Researcher: The target is Immunity protein 30 from Bacillus, and the site is a helical surface where acidic side chains lie among aromatic rings. A binder has to cover the rings without burying the carboxylates unpartnered.

The target sequence is: MLIDCVKEVISERVSIDPEDCFRIEHCWNKLTNLLSEDTQKTIEVLKELDEEQVLYVSEVFEDIAYNLQSQDYINELEKLEKKFPNLNLASFVETAKDFMN

The starting nanobody is: QVQLVESGGGMVQPGGSLRLSCAASGFSSGPGAMSWVRRAPGKGPEWVSTIAWFGGLTYYADSVKGRFTISRDNAKNTLYLQMNSLKPEDTALYYCARVLRSRIRSADAVYWGQGTQVTVSS

Predicted complex (target, then binder):
């Protein structure tokens, strides 16, 4: 299932040494690919993530936005910002909007 | 409207230094990634350096590692490239670029500046 694949990549990302630039980049590419195929499936996954998982997916909000070009996806990011105010997602959501055509 | 404007280029002798600046507007610079890419005469684009995630992650091409330093000032939305120990091979048009995290170490960018010329000659 897509949600299980996404959670597995997030777990990998969480475990990576912050200075391991290549492994971090690999996880970004995996998350982006998984979440850039179908807007509705991506939104369904995002709704099921916990706070820590959303924090790590936020690293690629902009990549997903560029690939999907979906206002519905952007609307879901704004809901996540409200749902998890302690994550301070405003700048990540703004950055995603910068990549909308 | 997204705009990237480079400055700081010029002529310098081998071994010299230059500091390039890129003023960015029309988008937030927070967690995003910014790159320098150069184009030497008669050659295609060559990735030079990238900085991402509030300036904590930096990447350099092997040809410039140890000589160039990328940095950014998020408050001013400005990207910098400090270039030391310049060589004639560094002669190129240098572009500031906004890149996606999935393209962080490549010359493949979403937004480009117009470039600033760096010439290293005796």

Modeller: Every structure and binding change here comes from computational prediction, with nothing measured at the bench. Numbering is sequential along each chain, not by an antibody scheme. Each variant is made from, and compared with, the best design so far, called the template.

Researcher: Is binding diminished in the S102R+R105N variant?

Modeller: Yes, it is predicted to be. In CDR3, S102 hydrogen-bonds to target D63 through both backbone and side chain, while R105 lies against target F22 and forms a salt bridge with E25. The variant loses that hydroxyl and moves the positive charge. It has no reliable pose, and neither mutation can be blamed alone.

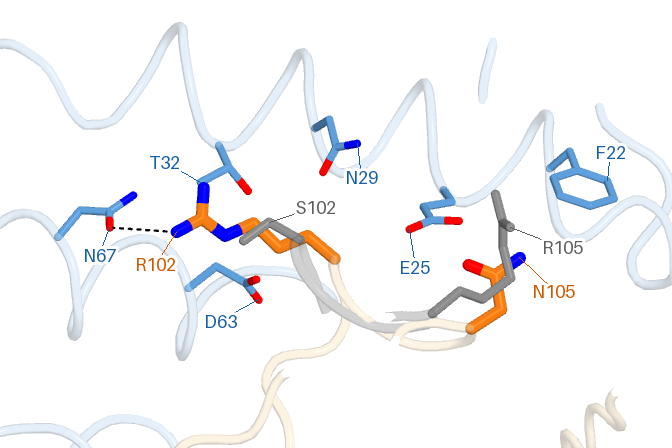
S102R+R105N near target F22, E25 and D63, with old side chains gray, new ones orange and target residues blue. Only one of the repeated predictions is pictured each time, with dashes for its possible hydrogen bonds; the text goes by what most predictions agree on, which may be fewer bonds.

Researcher: How does S28T+R101P change affinity?

Modeller: It probably lowers it, by the prediction. S28 in CDR1 hydrogen-bonds to target D98. R101 in CDR3 rests on target W28 and hydrogen-bonds to the E59 backbone and, through its own backbone, to D63. Proline has no backbone NH to donate, which may matter, but the pose is uncertain and the two mutations come together.

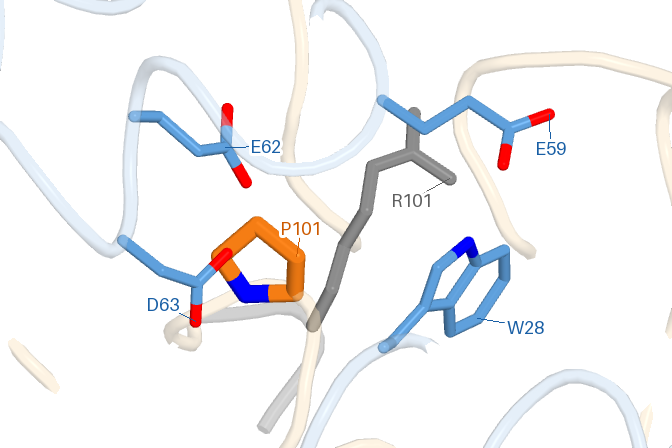
R101P laid onto the template's pose, near target W28, E59, E62 and D63.

Researcher: Should P31I be avoided?

Modeller: Not necessarily; it is modelled as neutral. P31 in CDR1 touches target S91 and F92, and isoleucine keeps only S91. Neither the proline ring nor the second contact appears essential. The template stays as it is.

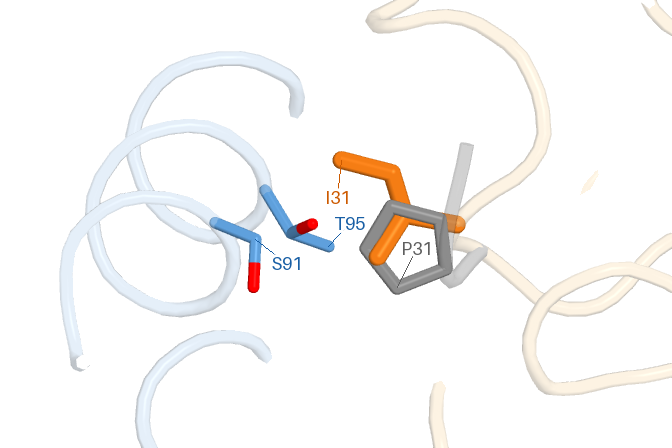
P31I near target S91 and T95, with the old binder laid onto the new pose.

Researcher: Give me a call on L100W: keep, cut, or indifferent?

Modeller: Cut; predicted binding worsens. L100 in CDR3 nestles among target E62, D63, Y66 and F99. Tryptophan yields no dependable pose, perhaps because its broad, rigid ring cannot fit where leucine does.

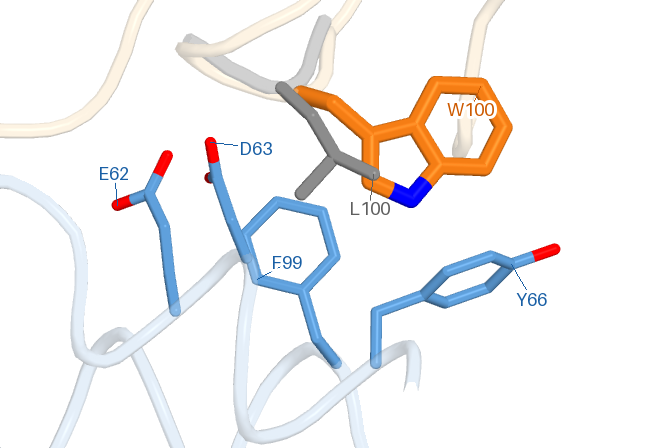
L100W among target E62, D63, Y66 and F99.

Researcher: Is binding diminished with L100F?

Modeller: Yes, and greatly in the prediction. Leucine's contacts again give way to an uncertain pose. Phenylalanine is smaller than tryptophan, so volume is unlikely to be the whole explanation. I infer that this spot suits a branched aliphatic shape better than a flat ring.

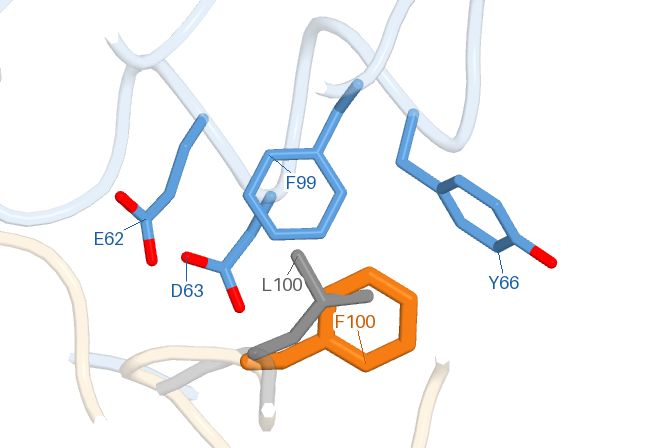
L100F among target E62, D63, Y66 and F99.

Researcher: What does F27L+R98K do to affinity?

Modeller: Computed affinity is probably unchanged. In CDR1, leucine touches target D98 as F27 does. In CDR3, lysine keeps R98's contact with target F99 but loses the salt bridge to E62. That bridge seems dispensable, at least in this pairing. Neither mutation is carried forward.

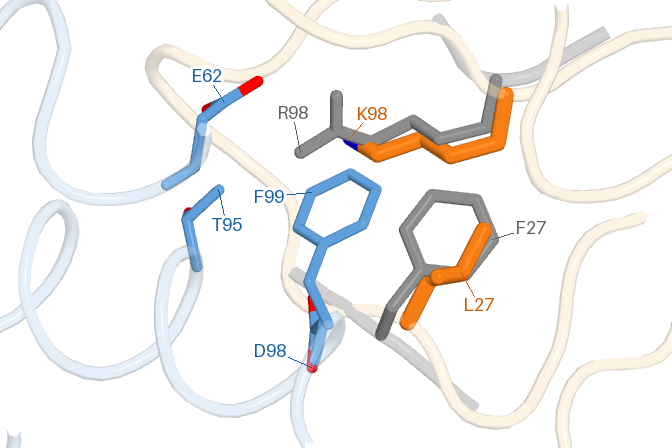
F27L+R98K near target E62, D98 and F99.

Researcher: Should V99G be avoided?

Modeller: Yes, binding is expected to drop. V99 in CDR3 only grazes target E62 and F99, so direct contacts explain little. The glycine variant cannot be placed confidently; its added flexibility may unsettle the loop.

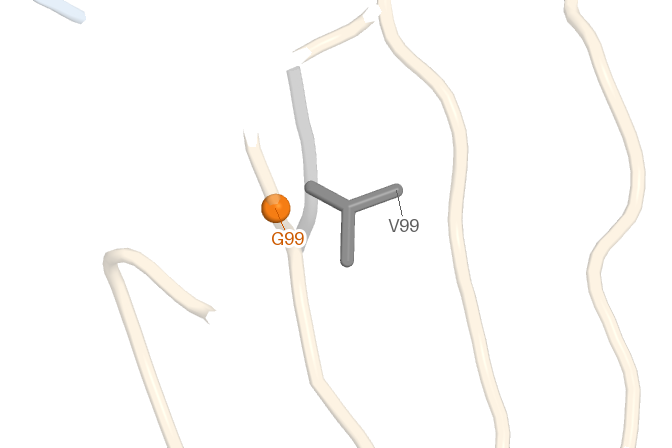
V99G laid onto the template's pose, with no target residue close enough to draw.

Researcher: Keep, cut, or indifferent on G32R?

Modeller: Cut; modelled binding weakens. G32 in CDR1 sits just within reach of target E62 and T95. Arginine might seem a natural partner for the glutamate, but no convincing pose emerges, possibly for lack of room.

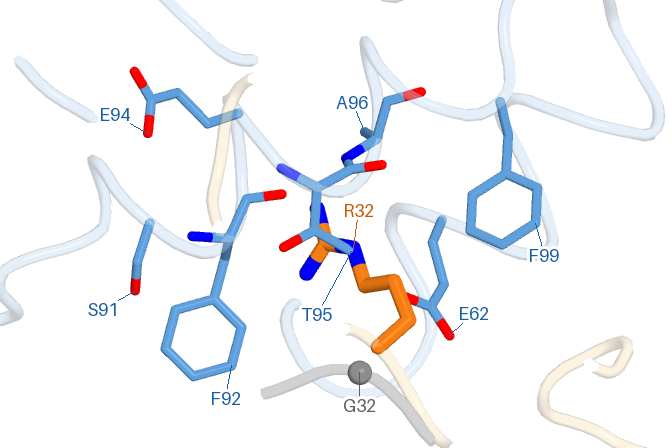
G32R laid onto the template's pose, near target E62, F92, T95 and F99.

Researcher: Does F27H diminish binding?

Modeller: No, predicted binding is undiminished. Histidine retains the contact with target D98, adds a hydrogen bond to it and reaches E94. Binder V2 also meets target D98, but binder S28 loses a hydrogen bond there. These changes may cancel out, and the starting design remains the template.

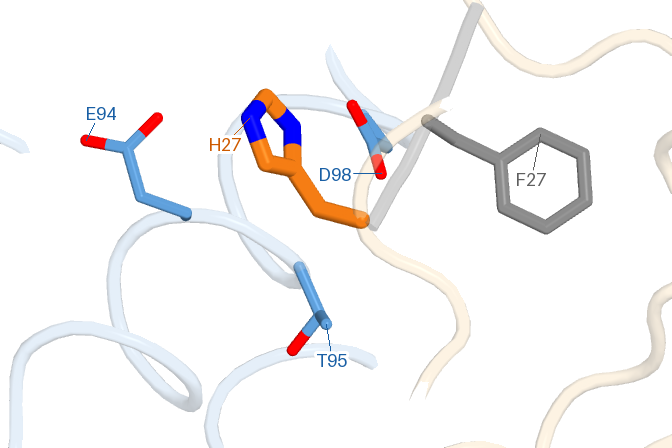
F27H beside target E94, T95 and D98.

Researcher: How does S102T change affinity?

Modeller: It probably raises it, and the computed gain is large. Threonine preserves both of serine's hydrogen bonds to target D63 and adds packing against W28, N29 and D63. Its extra methyl group plausibly fills spare space while the hydroxyl still satisfies the carboxylate. This variant becomes the template.

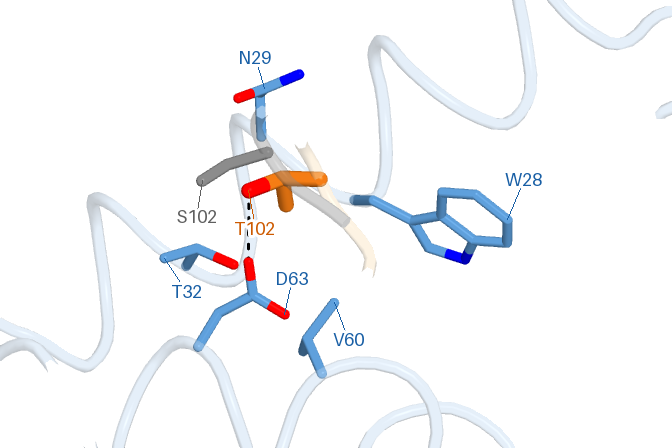
S102T among target W28, N29, T32 and D63.

Researcher: Should R101L be avoided?

Modeller: Yes, predicted binding falls. Leucine still lies on target W28 and keeps the backbone hydrogen bond to D63. It loses arginine's packing and backbone bond with target E62, as well as the bond to the E59 backbone. Binder R98 also switches its salt bridge from target D98 to E62. Hydrophobic contact alone seems a poor substitute for arginine's reach and polarity.

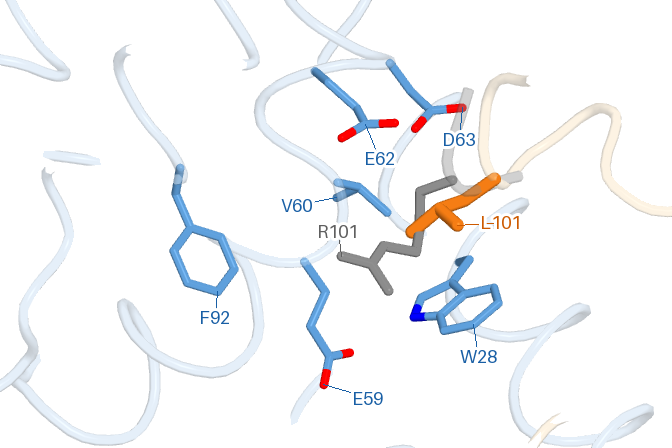
R101L near target W28, E59, E62 and D63.

Researcher: What is your call on T102Y?

Modeller: Cut; modelled binding is far worse. Threonine fits against target W28, N29 and D63, whereas tyrosine gives no trustworthy pose. It has a hydroxyl too, but at the end of a ring that is probably too large for this space.

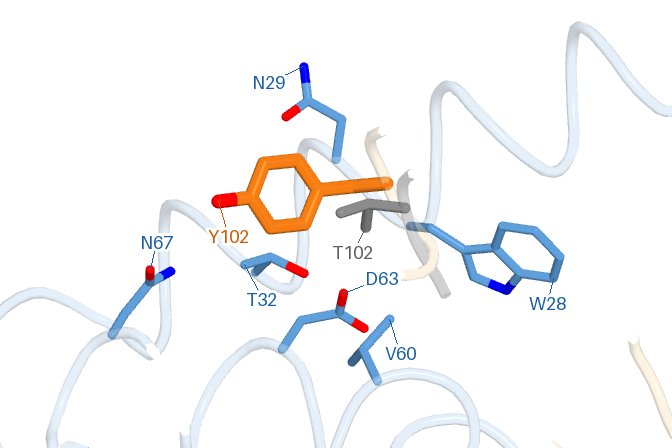
T102Y among target W28, N29, D63 and N67.

Researcher: Is binding diminished in the R105I variant?

Modeller: Yes, sharply, according to the prediction. Isoleucine still touches target F22, but the salt bridge to E25 is gone. That suggests the charge pairing is much of what arginine contributes here.

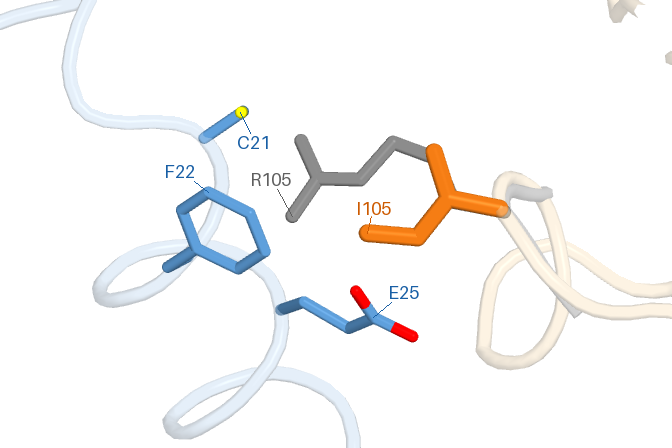
R105I beside target C21, F22 and E25.

Researcher: How does S28N+L57F affect affinity?

Modeller: It is expected to raise it. Binder position 28 gives up its hydrogen bonds to target D98 and leans on E94 instead. Position 57, in CDR2, makes no consistent target contact as either leucine or phenylalanine. The contacts don't explain the gain, and neither mutation can take sole credit. Both join S102T in the template.

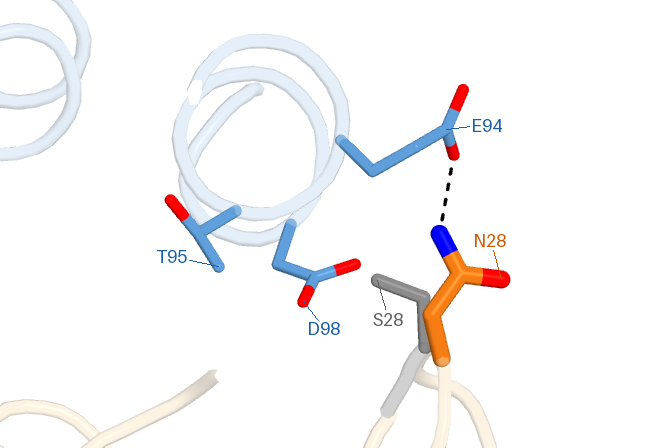
S28N near target E94, T95 and D98.

Researcher: Should R101L be avoided on this template?

Modeller: Yes, computed binding drops here too. Leucine holds on to target W28 and D63 but loses arginine's contacts with E62, and binder T102 comes away from W28. Binder F57 now touches target I24 and W28, and binder Y59 touches target C21, apparently without making up the loss.

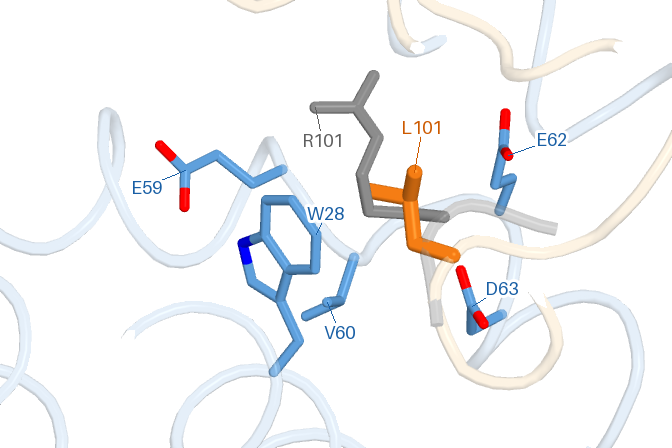
R101L near target W28, V60, E62 and D63.

Researcher: Keep, cut, or indifferent on A52V+A107P?

Modeller: Cut; predicted binding worsens greatly. Neither A52 in CDR2 nor A107 in CDR3 has a lasting target contact. Valine only brushes target W28, and proline gains no partner, while binder Y59 and I104 pick up target C21 and E25, respectively. Those contacts don't account for the drop; either mutation might distort a loop.

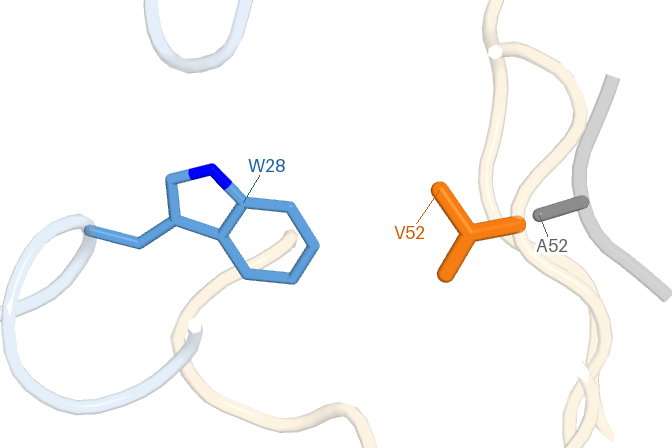
A52V beside target W28.

Researcher: Which design comes out best overall?

Modeller: The one carrying S28N+L57F+S102T. It is predicted to bind far better than the start, with moderate confidence in its interface.

Its sequence is: QVQLVESGGGMVQPGGSLRLSCAASGFNSGPGAMSWVRRAPGKGPEWVSTIAWFGGFTYYADSVKGRFTISRDNAKNTLYLQMNSLKPEDTALYYCARVLRTRIRSADAVYWGQGTQVTVSS

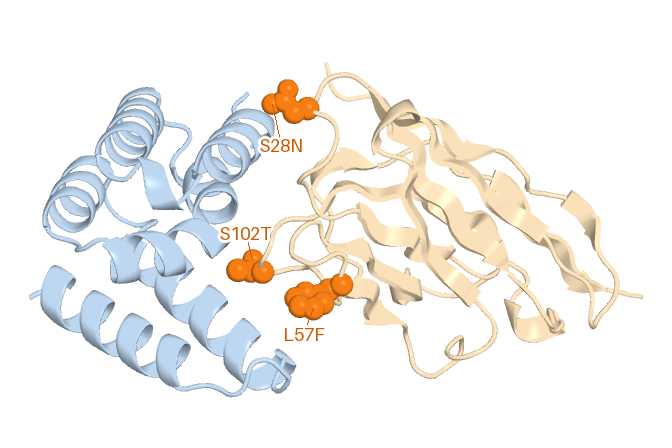
The whole final complex, with the target pale blue, the binder pale orange and the side chains that differ from the start as orange spheres.

Researcher: So what does this target want from a binder?

Modeller: The predictions favor an interface carried by CDR3. They prefer leucine at 100, against target Y66 and F99, and arginine at 101, spanning target W28 and the acidic E62 and D63. At 102 they favor threonine, which packs closely while hydrogen-bonding to target D63, and at 105 arginine, paired with target E25. Binder R103, I104, V110 and Y111 add contacts, though no variant tests them. Positions 27 and 31 in CDR1 tolerate some change, and binder N28 and F57 are favored as a pair.

The predictions argue against aromatic rings at binder positions 100 and 102, purely hydrophobic replacements for the arginines at 101 and 105, glycine at 99, arginine at 32, and A52V+A107P together. On the central helices, the favored side chains cover the aromatic rings without crowding them and give the nearby acids polar partners.